Side-chain substitutions in a minibinder for a PKHD-type hydroxylase

A phenylalanine on a helix of the target, the PKHD-type hydroxylase PCC8801_2196, formed a hydrophobic patch with nearby leucines beside the N-terminal strand. A 63-residue minibinder was modelled against this site.

Target sequence: MILTINEVLTSSELNKLLDGLSRAPFVDGKTTAGWHAKLVKNTVQLDKNSQEWKKAENIVKTALDRNMLLKMAVLPKRIHSLLFSRYETGMSYGSHVDNGFMGGQEFWRSDVSFTLFLTSPDSYKGGELVIEMTEGERIYKLEAGSMIVYPSSFLHRVETVTDGVRLVVVGWIESLVRDPSEREFLFDLDTVRRSIFTKEGKSLEFDILSKTYANLLRKWGK

Starting binder sequence: RRVQYYSVDKPIPDDDTGRPVWRRLYYAAIYDDDDDDDDVVIEPLGSIRDGEDPEPVLLLLRR

A model of the two together, with the target as the first chain:
């Protein structure tokens, strides 16, 4: 299950974030890549030691923490390892899979990856996020302030930016539910039970679905 | 009230073959004035299968 959410950032938050990043120090993106991903990573990213880091991080985390769709779909325990990634003309990120754990000695699971788009898709050429799945490739290039959320288990790449600048926030989420299929089942049940409630209010069908949802969450939550 | 649009891409078994076919499901999440509540209303807007014309659904989502 791949989720796209429009307008995760307000226009004000997006503008503040872009303003703060416009003159911020960016360093080679390979500094956060593992030994095989490093070979195909050609990006720059916000210097984590910069003055801009904390404000930028706070803007993003505040927006994610209020997002109910993220809560329903991902069941976040911890949002971690944020990167503010910039692709200038000629930059790309070849096919790779993310590390299963992050945070050095903290050992935070990377259950879910996200990309929050900061630059309009019309302002640059190329730079599509491609998720490589057995059922075929899925291609994403979202509006500024919109976010994609997908399981960290997939190979993925970013196509070469051929004109303009691709600026994104990427990060990882440790979920209360490790298995991506179980997260999808819970999200589908939650979606359907809410739809029934909208049509009929409280009912036997709603109560049975809500019981099933709650008990599966107890069974699978960790 | 606030409205937030989202979509879900997932493989769904084809009626004829039982094989997964990619679909994009479009939704509106509707929030009432009580933002601390989890009473989000979900409204299905439509879906697109791989190879279908997306134009009818995309017109509903255009800003």
């Amino acid at each position: 299950m791949i989720l796209t959410i429009n307008e995760v950032l307000t226009s004000s938050e997006l503008n503040k974030l872009l303003d703060g990043l416009s003159r911020a120090p960016f360093v080679d993106g390979k500094t956060t890549a593992g030994w095989h991903a490093k070979l195909v990573k050609n990006t720059v990213q916000l210097d984590k030691n910069s003055q801009e880091w904390k404000k930028a991080e706070n803007i993003v985390k505040t927006a994610l923490d209020r997002n109910m769709l993220l809560k329903m779909a991902v069941l976040p325990k911890r949002i971690h390892s944020l990167l503010f990634s910039r692709y200038e003309t000629g930059m790309s990120y070849g096919s790779h899979v993310d590390n299963g754990f992050m945070g050095g000695q903290e050992f935070w699971r990377s259950d879910v990856s996200f990309t929050l788009f900061l630059t309009s898709p019309d302002s640059y050429k190329g730079g599509e996020l491609v998720i490589e799945m057995t059922e075929g490739e899925r291609i994403y290039k979202l509006e500024a302030g919109s976010m994609i959320v997908y399981p960290s288990s997939f190979l993925h790449r970013v196509e070469t930016v051929t004109d303009g600048v691709r600026l994104v926030v990427v990060g990882w989420i440790e979920s209360l539910v490790r298995d991506p299929s179980e997260r999808e089942f819970l999200f589908d049940l939650d979606t359907v039970r809410r739809s029934i409630f909208t049509k009929e209010g409280k009912s036997l069908e709603f109560d049975i679905l809500s019981k099933t949802y709650a008990n599966l969450l107890r069974k699978w939550g960790k | 009230r606030r409205v937030q649009y989202y979509s879900v891409d997932k493989p769904i078994p084809d009626d004829d073959t039982g094989r997964p076919v990619w679909r994009r499901l479009y939704y509106a999440a509707i929030y009432d004035d009580d933002d601390d509540d989890d009473d989000v209303v979900i409204e299905p807007l439509g879906s697109i299968r791989d190879g279908e014309d997306p134009e009818p659904v995309l017109l509903l989502l255009r800003r």

The binder's first strand paired with target I2, T4 and N6, placing binder Y6 against that phenylalanine, F187. All structures and outcomes here were computed by structure prediction, not measured in an assay. Each design was compared with the parent sequence, the best obtained up to that point.

Design 1. Binding after Y6F was predicted to be about the same. Without its hydroxyl, the ring still lay against target L3, L69 and F187, although it lost I5. The hydroxyl therefore seemed to contribute little, and the parent sequence was kept.

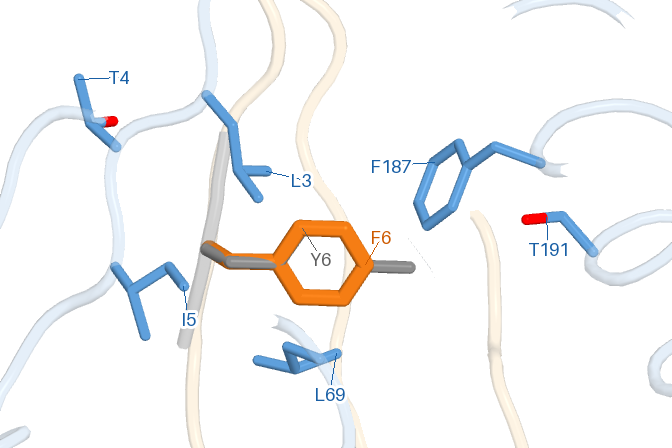
Y6F beside target L3, I5, L69 and F187, with the old side chain gray, the new one orange and target residues blue. Dashes in these pictures mark polar contacts in a single prediction; the text counts only contacts that most of the models share.

Design 2. Y6W likely made the binder looser than the parent sequence, according to the prediction. Tyrosine had fitted against target L3, I5, L69 and F187, whereas the tryptophan variant could not be placed reliably and was discarded. The indole was perhaps too bulky for this patch.

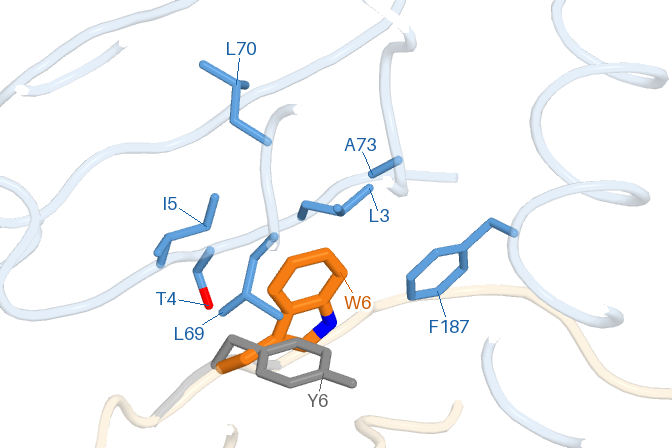
Y6W with target L3, I5, L69 and F187.

Design 3. R1M+S7T+R23E was computed to be probably a better binder and became the parent sequence. Like serine, binder T7 hydrogen-bonded to target T4 through backbone and side chain; positions 1 and 23 had no persistent contact before or after. Binder D9 gained a salt bridge to target R138, and binder P20 met target E135. Threonine's preference for strands may have helped, but its effect was not isolated.

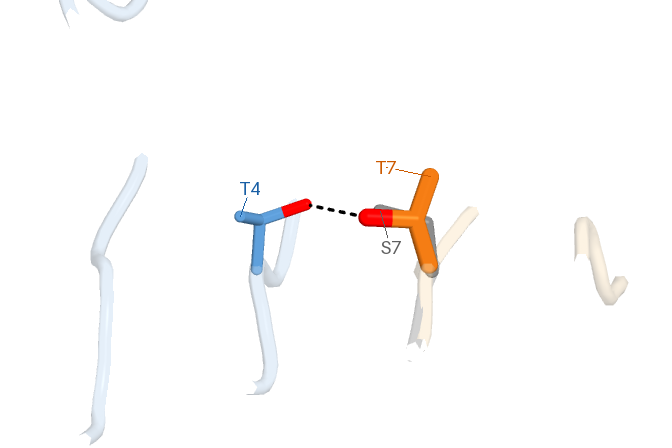
S7T beside target T4.

Design 4. Under W22H+D36E, predicted affinity moved downward, and the pair was dropped. In the second strand, histidine kept tryptophan's contacts with target M133 and R138 but lost the packing and hydrogen bond to E135. Loop position 36 engaged nothing steadily in either form, so the smaller, more polar ring was the likelier cause.

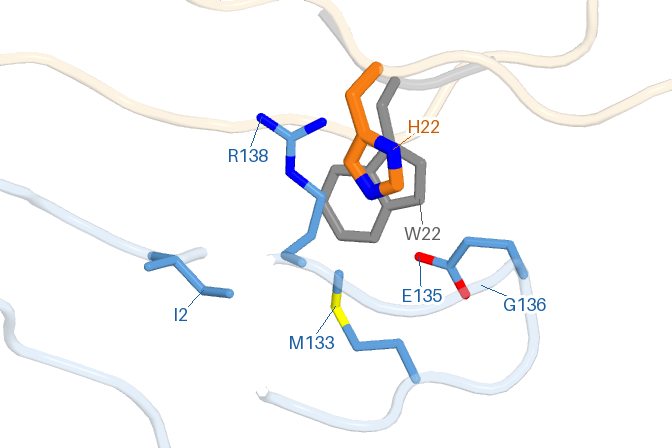
W22H with target M133, E135 and R138.

Design 5. Binding after Y6F+W22F was modelled as essentially unchanged. Binder F6 preserved tyrosine's hydrophobic contacts, while F22 rested against target M133, E135, G136 and R138 without tryptophan's hydrogen bond to the E135 backbone. That bond thus appeared dispensable. Neither substitution was retained.

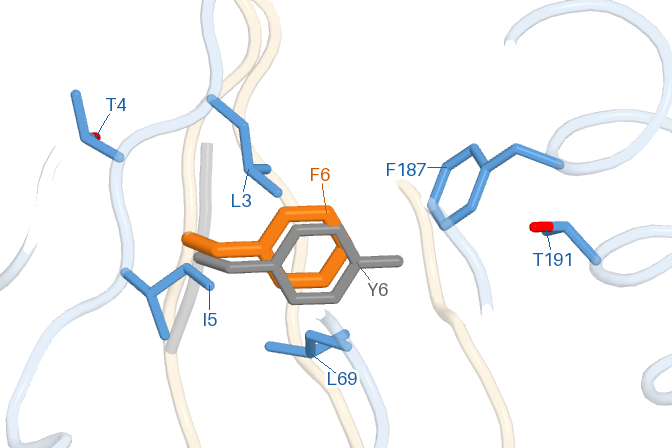
Y6F among target L3, I5, L69 and F187.

Design 6. Y6F+P11Y was expected to make the binder neither tighter nor looser, and the parent sequence stood. F6 again covered the hydrophobic patch. In the first strand, Y11 added a hydrogen bond to target E135, which proline had only touched, but binder P20 lost its contact and W22 its hydrogen bond there. These changes may have cancelled.

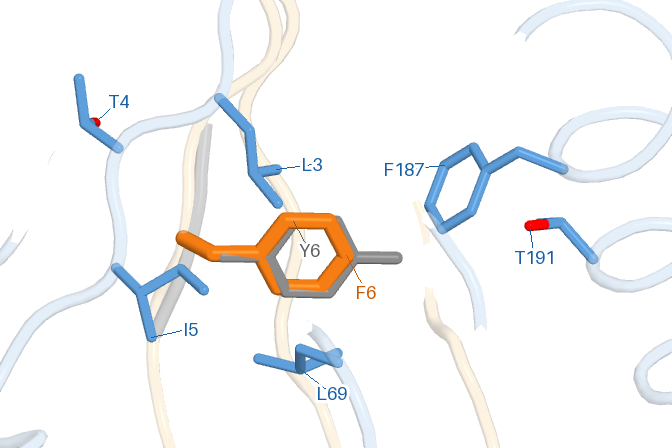
Y6F facing target L3, I5, L69 and F187.

Design 7. P11Y alone was computed to be probably a neutral change and was not adopted. Tyrosine lay against target E135 as proline had, while binder P20 and W22 lost hold of that residue. The larger side chain apparently redistributed contacts without net benefit.

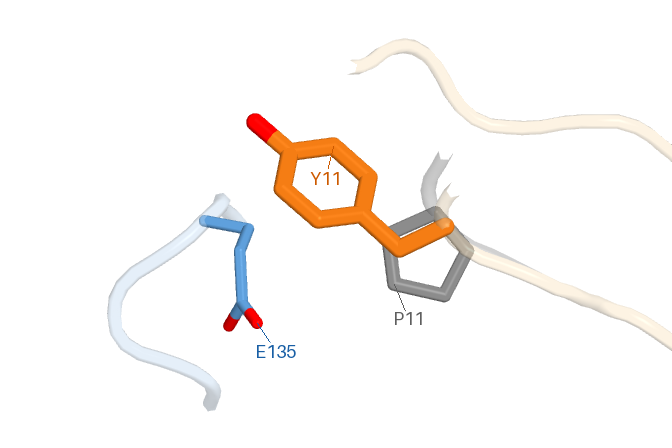
P11Y beside target E135.

Design 8. Under W22Y+Y31F, modelled affinity fell, leaving the parent sequence in place. These second-strand rings kept their packing partners, target M133, E135 and R138 for position 22 and M68 for position 31, but the hydrogen bond to E135 disappeared. Binder D9, P11 and V40 also lost packing. Since F22 had managed without that bond, added polarity at position 22 was a possible cause, although Y31F could not be excluded.

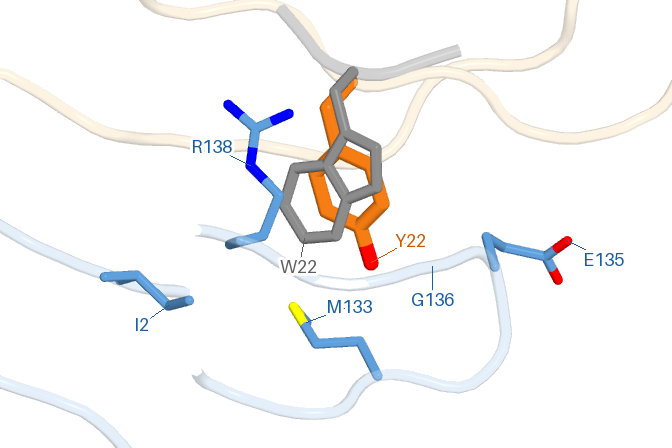
W22Y with target M133, E135 and R138.

Design 9. Binding after K10R+P11Y was predicted to be slightly stronger, and both substitutions entered the parent sequence. Arginine preserved lysine's salt bridges to target E184 and D188. Y11 now reached beyond target E135 to M133 and G136, and took over the E135 backbone hydrogen bond from binder W22. Because P11Y alone had been neutral, the small gain plausibly arose from arginine or from the combination.

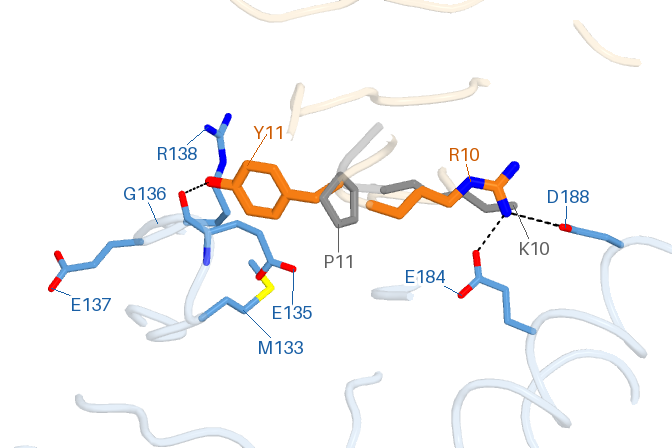
K10R+P11Y with target M133, E135, G136, E184 and D188.

Design 10. Y5H+W22F likely left the modelled binder neither tighter nor looser, and was set aside. Histidine maintained the strand pairing with target N6, a backbone interaction that many side chains can support. F22 kept target R138 but gave up M133, with no evident overall cost.

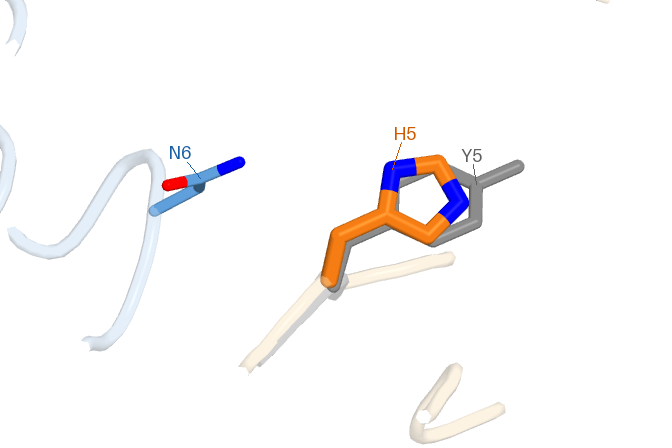
Y5H beside target N6.

Design 11. R10K+W22F+Y31I was probably neutral by prediction and was not carried forward. Lysine bridged target E184 and D188 as arginine had, suggesting that positive charge was the essential feature. F22 lost target M133, and I31 lost the contact tyrosine had made with target M68; neither contact seemed critical.

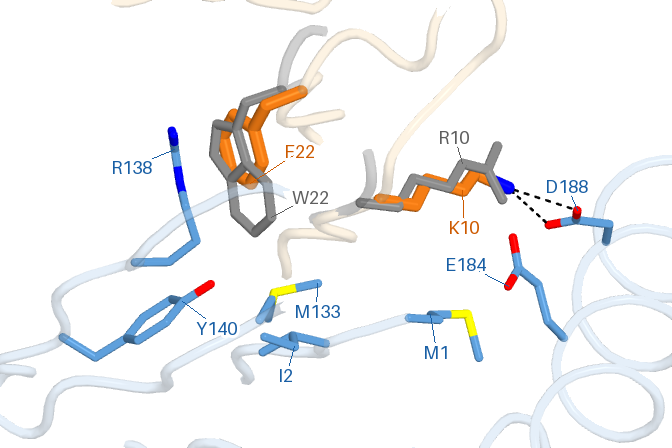
R10K+W22F with target M133, R138, E184 and D188.

Design 12. Under Q4M+D9W+D50W, predicted affinity dropped sharply, and the design was rejected. In the parent sequence, Q4 had hydrogen-bonded to target N6, D9 to target I2 and Y140, and loop residue D50 had formed a salt bridge with target R138. The variant had no dependable binding mode. Replacing polar partners with hydrophobic bulk probably disrupted the fit, but no single substitution could be blamed.

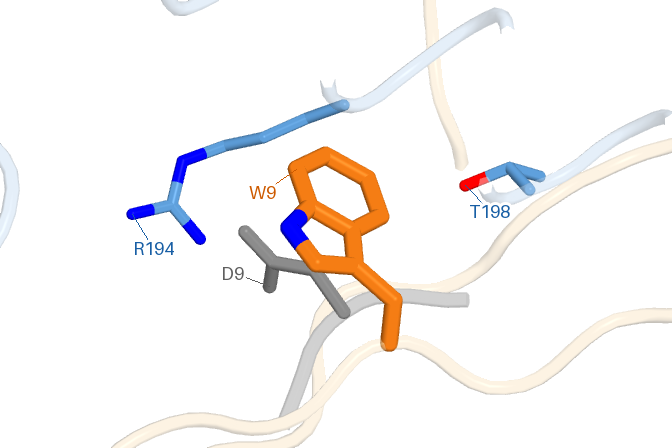
D9W with target R194 and T198, the old binder superimposed on the new pose.

Design 13. Binding after W22F+D37L was computed to be slightly stronger, and the pair joined the parent sequence. Loop residue D37 had touched only target M68; leucine reached M68, K71 and M72, and its backbone hydrogen-bonded to target R194 as binder D38 ceased to. F22 again kept target R138 and lost M133. Since earlier designs containing W22F had been neutral, leucine's fit against the methionines was the likelier, though unproven, source of the gain.

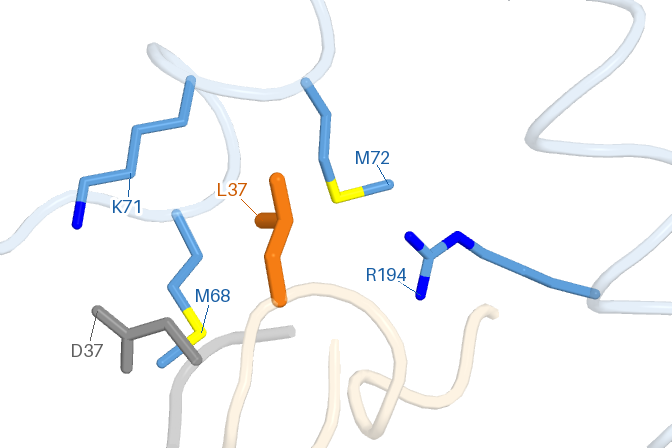
D37L with target M68, K71, M72 and R194, the old binder superimposed on the new pose.

Design 14. L25Q likely made the binder tighter in the prediction and was carried forward. Neither leucine nor glutamine at this second-strand position held a lasting contact with the target, and the only interface change was that binder Y6 lost target L3. The contacts did not explain the improvement.

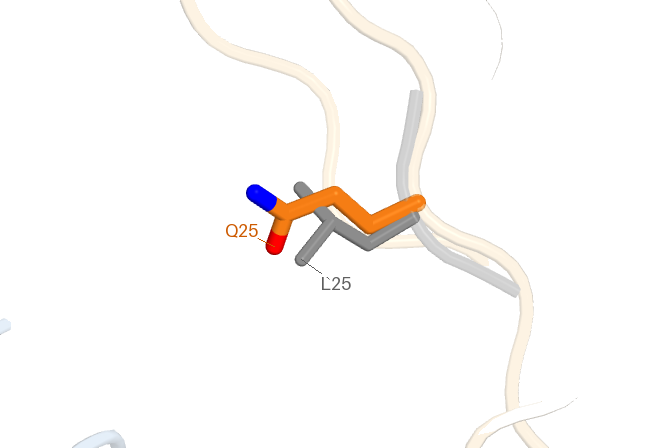
L25Q, with no target residue near enough to be drawn.

Design 15. V3R+Y5H+Y6F was modelled as probably a neutral change, so the parent sequence remained. Position 3 still had no stable partner, H5 paired with target N6, and F6 matched tyrosine's contacts with target I5, L69 and F187. The first strand apparently tolerated changes that preserved its pairing and its ring at position 6.

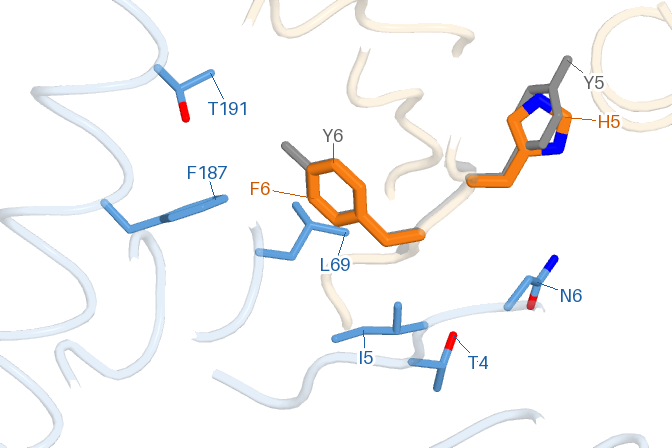
Y5H+Y6F with target I5, N6, L69 and F187.

Design 16. Under Y5N+Y31I, computed affinity did not move appreciably, and neither substitution was kept. N5 retained the backbone bond to target N6, and I31 touched target M68 as tyrosine had. Binder Q4 and A29 lost target L69, while binder D35 and V41 gained contacts elsewhere. Neither substituted position seemed to need an aromatic ring.

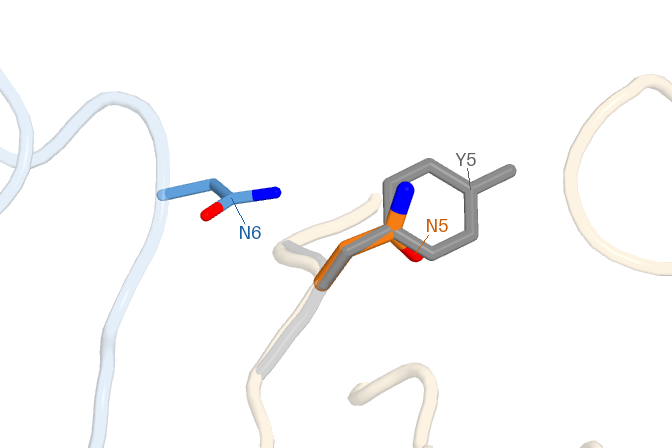
Y5N beside target N6.

The best sequence was design 14, carrying R1M+S7T+K10R+P11Y+W22F+R23E+L25Q+D37L. It was predicted to bind far better than the starting binder, with moderate confidence in its interface.

Final binder sequence: MRVQYYTVDRYIPDDDTGRPVFERQYYAAIYDDDDDLDDVVIEPLGSIRDGEDPEPVLLLLRR

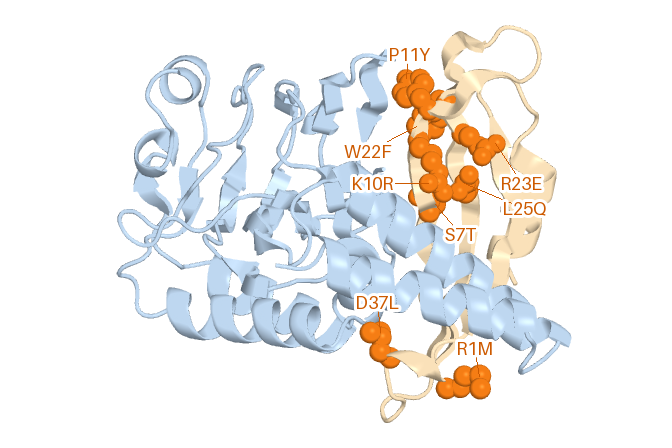
The final complex, with the target pale blue, the binder pale orange and side chains that differ from the start shown as orange spheres.

The predictions favored a binder strand paired through positions 5, 7 and 9 with target N6, T4 and I2, presenting tyrosine or phenylalanine at position 6 to target L69 and F187. They also favored a positive side chain at position 10 facing target E184 and D188, and tryptophan or phenylalanine at position 22 against target R138. Tyrosine at position 11 near target E135, and leucine at position 37 against target M68 and M72, each accompanied a slight gain alongside another substitution. Plainer gains came with R1M+S7T+R23E and with glutamine at position 25, mostly away from the interface, while positions 5 and 31 were permissive. The predictions argued against tryptophan at position 6 and, on the evidence of combined substitutions only, against histidine or tyrosine at position 22 and hydrophobic replacement of binder Q4, D9 and D50 together.